Biochemist: How does a nanobody grip a greasy helical patch ringed by charges, covering the hydrocarbon without leaving polar groups unpartnered? That is the problem on this SCP2 domain-containing protein from Hyphomicrobiales.

The target: MTPSPDATDDAVTRAFAGLPALLDEAPRLVARGRLLDCDCLIGPMARPFHAAIRAGRIVELAPSPVLMRSWRFSYRATPQAWSAYWQAEPKPGWHDLLALTKRGEAVLEGDLHPFMAHLQYFKDLLALPRQHFAAAVS

The starting nanobody: EVQLVESGGGLVQPGGSLRLSCAASGGDTTFDLVGWFRQAPGKEREFVAAIIPDLGLSAYADSVKGRFTISADNSKNTAYLQMNSLKPEDTAVYYCAKWNGTTGDDWGQGTLVTVSS

Structure prediction before any mutation:
């Protein structure tokens, strides 16, 4: 049985909410971001999280609404796109953060310096839920 | 497998200019996102500039803003870094990096830039 759109949105929101804990279990990834201090928006298109990253660790992750919070860049995608991206073997076109933007499923905006300067960090960070996501929604 | 080859490095006087090139061959040669990084002796590799050509969006390290310009030409599978008003502090090995959506980013072997009076 295919999960409802609301169930997918809930699972994606939970996956993002758990991201700081996953990152704490990934010391090599934290070390990769040791020079990164950045506030950014990441998450579902309509209800992203505000992440405060300091020395590669998420020191605060605040759910929407994110009013009165400044941020450098935003990467937001539909819950369907996150679900597809987090499959163990994502289909072509759903496997890559920039492919998602080309499909119109994600929006990358703002001051992109931190994202571009730390590409591998953000690729690995946003892929962390892949470890457990498919099992959690099945 | 894509291969990236940097060129255009060399020895230049302070205030001079160089244009670095990064040519992609083999594999997927399209630059969806391409960047330049540099590493000086005894220092960590640092971000210099990057561009997403399809969106016309670019970013620069503060130390190079106004002096360096990144561009890419996907019809030639080549990215460029125009470096003007060079300073001794710009001395480093410069690396090109290309976004790879299926594995880690692809990197070139580097080209040495020396700025010395």
């Amino acid at each position: 049985m295919t999960p409802s759109p609301d169930a997918t949105d809930d699972a994606v929101t939970r996956a993002f909410a758990g991201l700081p804990a996953l990152l704490d279990e990934a010391p090599r990834l934290v070390a990769r971001g040791r020079l990164l201090d950045c506030d950014c928006l990441i998450g579902p298109m309509a209800r992203p999280f505000h992440a405060a990253i300091r020395a590669g660790r998420i020191v605060e992750l605040a759910p929407s609404p994110v009013l009165m919070r400044s941020w450098r860049f935003s990467y937001r995608a539909t819950p369907q796109a996150w679900s597809a991206y987090w499959q163990a073997e994502p289909k072509p076109g759903w496997h890559d953060l920039l492919a998602l933007t080309k499909r119109g499923e994600a929006v990358l905006e703002g001051d992109l310096h931190p994202f571009m300067a730390h590409l591998q960090y953000f690729k690995d960070l946003l892929a962390l839920p892949r470890q457990h996501f498919a099992a959690a929604v099945s | 497998e894509v291969q990236l080859v940097e060129s255009g490095g060399g020895l230049v006087q302070p205030g001079g200019s160089l244009r670095l090139s990064c040519a992609a061959s083999g594999g997927d040669t399209t630059f969806d996102l391409v960047g330049w990084f540099r590493q000086a002796p005894g220092k960590e590799r640092e971000f210099v500039a990057a561009i997403i050509p399809d969106l016309g969006l670019s970013a620069y390290a503060d130390s190079v803003k106004g002096r360096f310009t990144i561009s890419a030409d996907n019809s030639k599978n080549t990215a460029y870094l125009q470096m003007n008003s060079l300073k001794p502090e710009d001395t480093a090995v410069y690396y090109c990096a290309k976004w790879n959506g299926t594995t880690g980013d692809d990197w070139g072997q580097g080209t040495l830039v020396t700025v010395s009076s």

Structural biologist: The structures and the effect of each replacement are computed, not measured. Numbering runs sequentially along each chain, with no antibody scheme. The binder initially covers the target's Leu98, Leu112, Met116 and Leu119, with salt bridges to its Arg34, Lys102 and Lys123.

Biochemist: After Ile52→Val and Gly101→Ala, does the binder bind more or less avidly?

Structural biologist: Less avidly, the prediction says. Binder Ile52 rests on target Met116, while binder Gly101 grazes target His95 and Asp96. The shorter valine may cover less methionine, but the variant has no reliable pose to check.

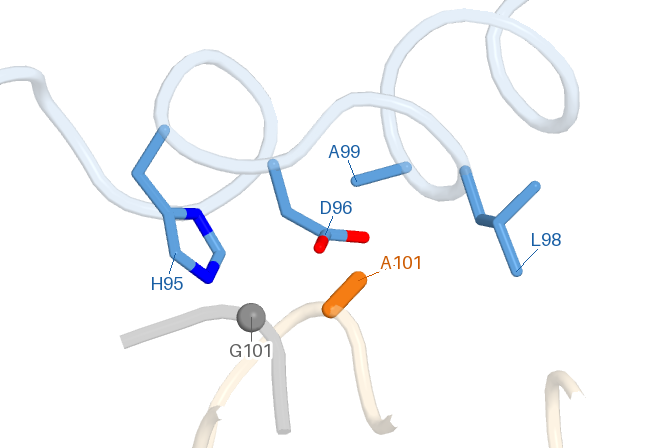
Gly101→Ala overlaid on the earlier pose near target His95 and Asp96, with the old side chain gray, the new orange and target residues blue. Each close-up shows one of several predicted models, with close polar atoms joined by dashes; a bond that most other predictions lack is treated as absent in the text.

Biochemist: Should Ala50→Leu with Trp99→Leu go into affinity maturation?

Structural biologist: No; predicted binding falls sharply, with no convincing pose. Binder Ala50 touches target Met116, and binder Trp99 hydrogen-bonds to target Asp96 amid several hydrophobic neighbours. Leucine lacks the indole's breadth and hydrogen-bond donor, though either replacement could be responsible.

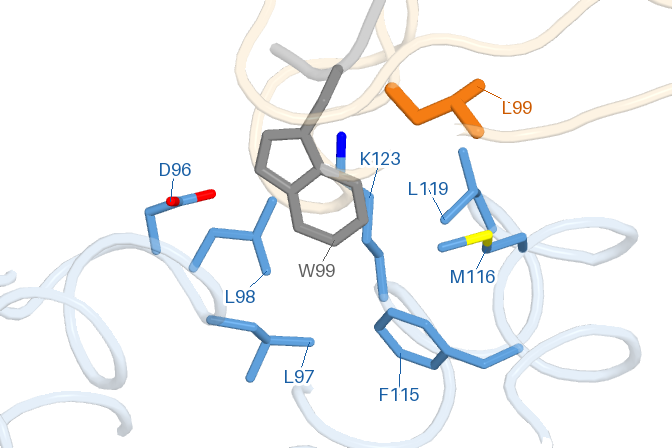
Trp99→Leu overlaid on the earlier pose, beside target Asp96, Leu98 and Leu119.

Biochemist: Does the Leu33→Ile, Ala50→Ser variant hold on as well as before?

Structural biologist: No, it is expected to hold far less well, and its placement is uncertain. Binder Leu33 lies against target Leu98 and Leu119. Isoleucine's earlier branching may fit poorly there, or serine's hydroxyl may suit target Met116 badly.

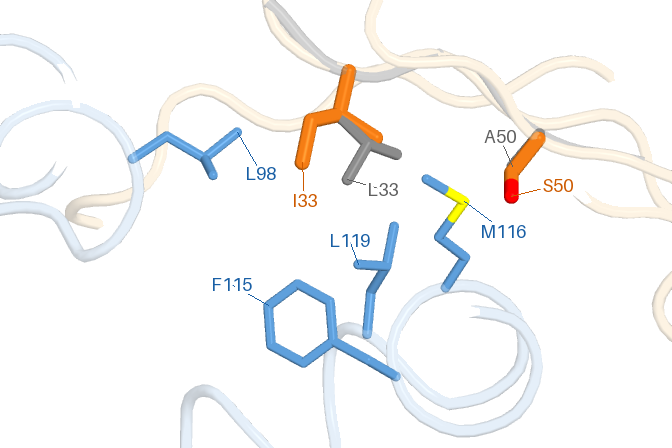
Leu33→Ile and Ala50→Ser overlaid on the earlier pose, near target Leu98, Met116 and Leu119.

Biochemist: Do Leu57→Ser and Trp99→Gln make a better or worse binder?

Structural biologist: A much worse one, by prediction, without a trustworthy pose. Binder Leu57 covers target Leu112, and glutamine can donate hydrogen bonds but offers no ring. Lost nonpolar surface is a plausible cause.

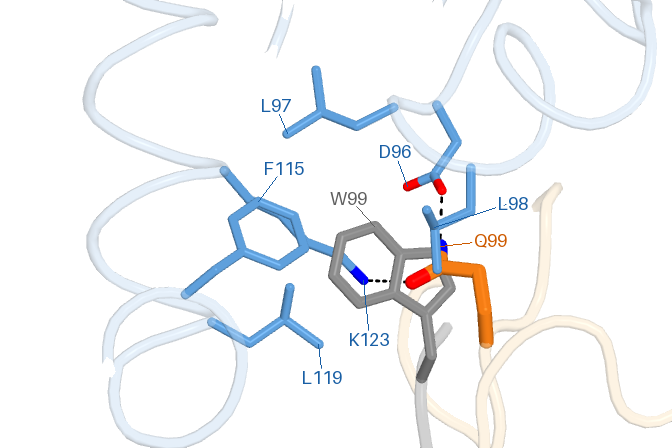
Trp99→Gln near target Asp96, Leu98 and Leu119.

Biochemist: Is binding more or less avid after Leu57→Ile and Ala59→Asn?

Structural biologist: Far less avid, as modelled, and the docking is unsettled. Both original residues touch target Leu112, and binder Ala59 also meets target His113. Asparagine may crowd that spot, but its effect cannot be separated from isoleucine's.

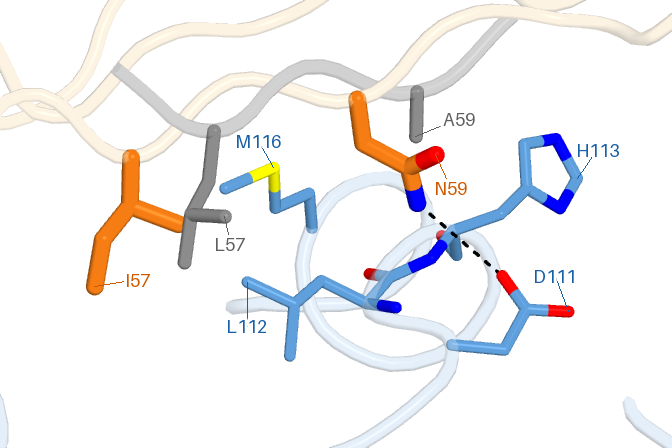
Ala59→Asn and Leu57→Ile near target Leu112 and His113.

Biochemist: Do Asp32→Gly and Asp54→Gly belong in affinity maturation?

Structural biologist: No; computed binding drops steeply, and no dependable pose emerges. Binder Asp32 forms a salt bridge with target Lys102, which binder Asp54 only brushes. Glycines remove those charges and may loosen the loops. The starting design remains the running best.

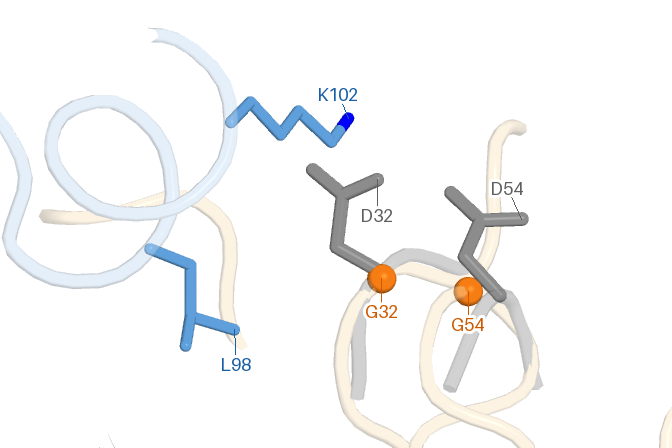
Asp32→Gly and Asp54→Gly overlaid on the earlier pose, near target Leu98 and Lys102.

Biochemist: With Asp54→His and Leu57→Arg, does it hold on as well?

Structural biologist: Yes, and far better, the model predicts. Binder His54 hydrogen-bonds to target Thr101 and leans on target Lys102. Binder Arg57 keeps the contact with target Leu112 and adds a hydrogen bond to the target's Gly110 backbone, as suits a long chain with a polar tip. Binder Leu55 gains target Leu108, although binder Trp99 loses some packing and binder Asp32 nears the like-charged target Asp96. The replacements share the credit and enter the running best.

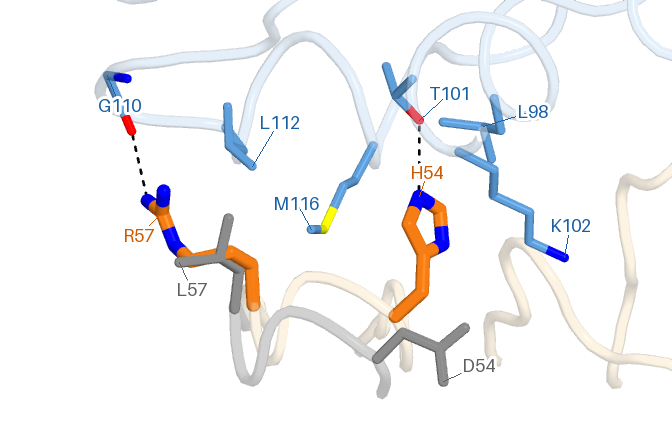
Leu57→Arg and Asp54→His near target Thr101, Lys102, Gly110 and Leu112.

Biochemist: Is the binder better or worse with Ala59→Leu?

Structural biologist: Much worse in the prediction. Alanine touches target His113; leucine also reaches target Leu112 and Met116, but binder Leu55 loses target Leu108 and binder Asp105 loses target Gln120. The bulk probably shifts the binder, so extra local contact need not mean a better fit.

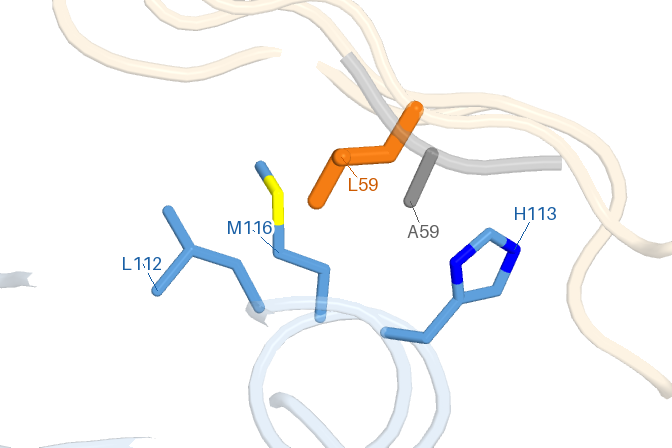
Ala59→Leu near target Leu112, His113 and Met116.

Biochemist: Do Ile51→Leu and Gly101→Ile make binding more or less avid?

Structural biologist: Less avid, computationally. Binder residue 51 hardly reaches target Met116 either way. Binder Ile101 now rests on target His95, while binder Asp32 and Asp105 lose packing on target Leu98 and Gln120, respectively. Those losses may outweigh the gain.

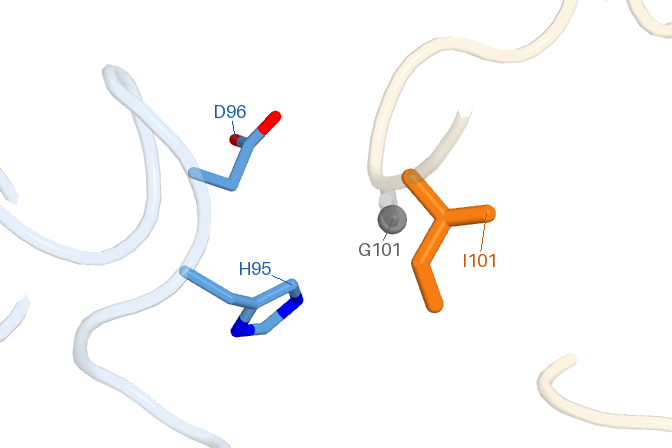
Gly101→Ile near target His95 and Asp96.

Biochemist: Should Leu33→Met go into affinity maturation?

Structural biologist: Yes; it is predicted to boost binding. The side chain keeps target Leu119 and trades target Leu98 for Met116, though binder Asp105 slips off target Gln120. Flexible, unbranched methionine may follow this hydrophobic surface better. It joins the running best.

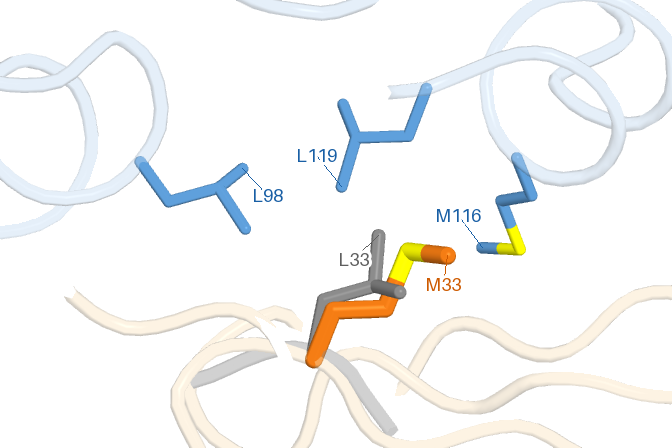
Leu33→Met near target Leu98, Met116 and Leu119.

Biochemist: Does the Gly101→Ser variant hold on as well as before?

Structural biologist: Yes, about as well, by prediction. Where glycine makes only glancing contact, serine touches target Asp96 and forms a backbone hydrogen bond with target His95. That may merely repay the cost of displacing water. The running best keeps glycine.

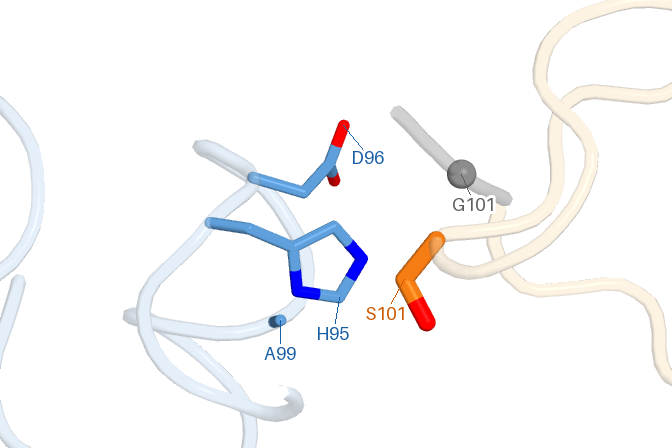
Gly101→Ser near target His95 and Asp96.

Biochemist: Do Asp32→Tyr and Gly101→Arg give a better or worse binder?

Structural biologist: A worse one, as computed. Binder Tyr32 lies against target Leu98, Ala99 and Lys102, and binder Arg101 makes a backbone hydrogen bond with target Lys123. Despite further gains around target Leu98, the salt bridge to target Lys102 disappears and binder Phe47 leaves target Met116, which may explain the decline.

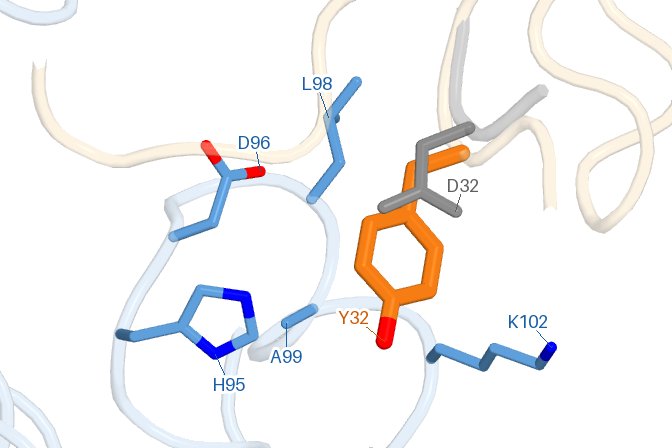
Asp32→Tyr near target Leu98, Ala99 and Lys102.

Biochemist: After Thr102→Asp and Asp105→Phe, is binding more or less avid?

Structural biologist: More avid, the model suggests. Binder Thr102 has no stable partner in the running best, whereas aspartate hydrogen-bonds to target His95. Binder Asp105 by now only skims target Gln120, whereas phenylalanine covers target Leu119. Binder Met33 and Trp99 regain target Leu98 as binder Asp32 leaves it, and the tryptophan bonds to target Asp96 again. Either replacement may drive the gain; both are carried forward.

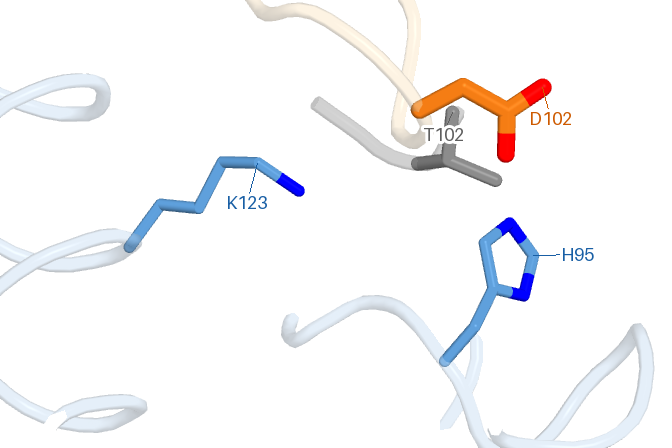
Thr102→Asp near target His95 and Lys123.

Biochemist: Should Asp32→Val with Gly104→Met go into affinity maturation?

Structural biologist: No; expected binding suffers badly. Binder Val32 touches target Leu98 and ends the repulsion from target Asp96, but forfeits the bridge to target Lys102. Binder Met104, like glycine, scarcely reaches target Gln120. Lost charge pairing or lost loop flexibility could be responsible.

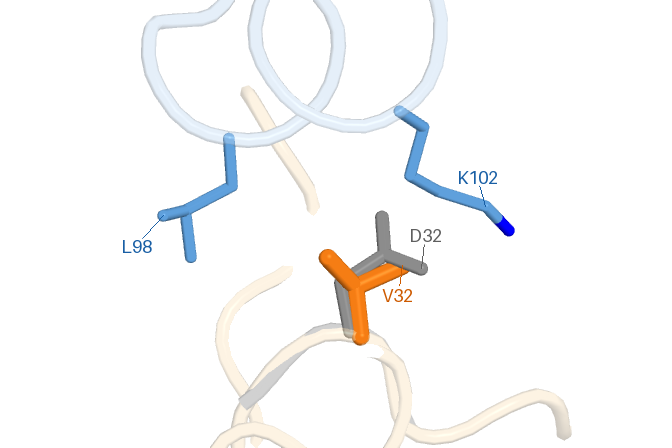
Asp32→Val near target Leu98 and Lys102.

Biochemist: Does the Ile52→Pro, His54→Lys variant hold on as well?

Structural biologist: No, its predicted hold is far weaker, with no credible pose. Proline could distort the loop where binder Ile52 meets target Met116. Lysine could forfeit the histidine's bond to target Thr101 and repel target Lys102.

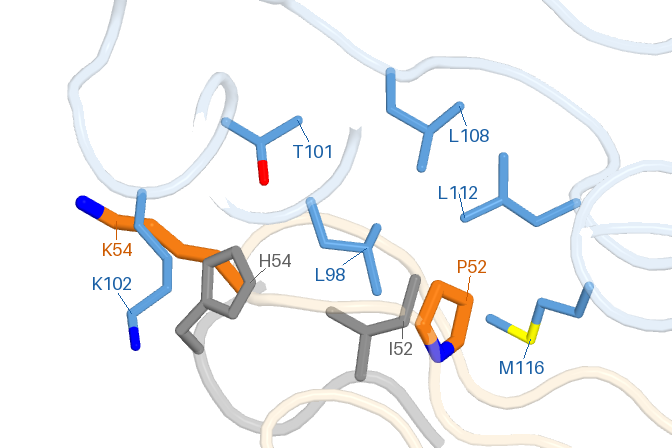
His54→Lys and Ile52→Pro overlaid on the earlier pose, near target Thr101, Lys102 and Met116.

Biochemist: Do Asp32→Thr and Gly104→Arg make a better or worse binder?

Structural biologist: A far worse one, as modelled. Binder Thr32 touches target Leu98 but cannot keep the salt bridge, and binder Arg104 stays at the fringe of target Gln120 and Lys123. Binder Thr103 gains a backbone hydrogen bond, but binder Gly101 and Asp102 lose their bonds to target Lys123 and His95, suggesting a disturbed CDR3.

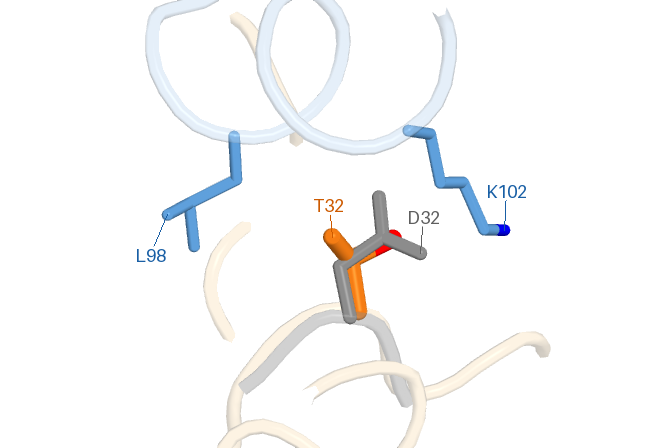
Asp32→Thr near target Leu98 and Lys102.

Biochemist: Which design is best overall?

Structural biologist: The one carrying Leu33→Met, Asp54→His, Leu57→Arg, Thr102→Asp and Asp105→Phe. Its interface is confidently modelled, and its predicted binding far exceeds the starting design's.

Its sequence: EVQLVESGGGLVQPGGSLRLSCAASGGDTTFDMVGWFRQAPGKEREFVAAIIPHLGRSAYADSVKGRFTISADNSKNTAYLQMNSLKPEDTAVYYCAKWNGDTGFDWGQGTLVTVSS

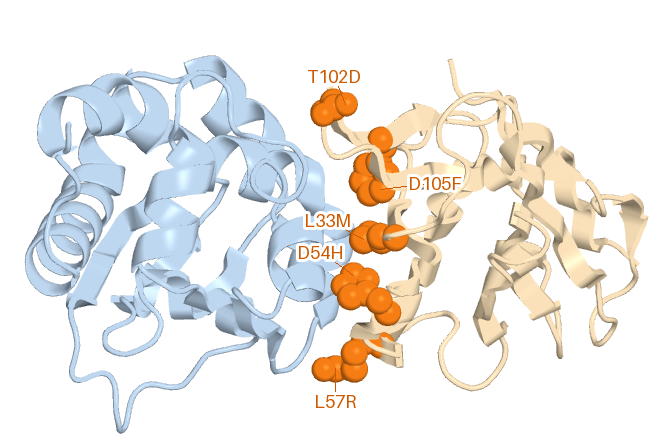
The final complex, target pale blue and binder pale orange, with side chains that differ from the start as orange spheres.

Biochemist: What does this target want from a binder?

Structural biologist: The predictions favor a hydrophobic centre, with binder Met33, Phe47, Ile52, Trp99 and Phe105 over the target's Leu98, Met116 and Leu119, and small alanines at binder positions 50 and 59. Around it they favor matched polar partners: binder Asp32 for target Lys102, Glu44 for target Arg34, His54 for target Thr101, Arg57 for the target's Gly110 backbone, and Asp102 for target His95.

They disfavor bulk at binder position 59. More tentatively, because those replacements came in pairs, they argue against removing the binder's Asp32 charge or Trp99 ring, and against large side chains in place of its Gly101 or Gly104.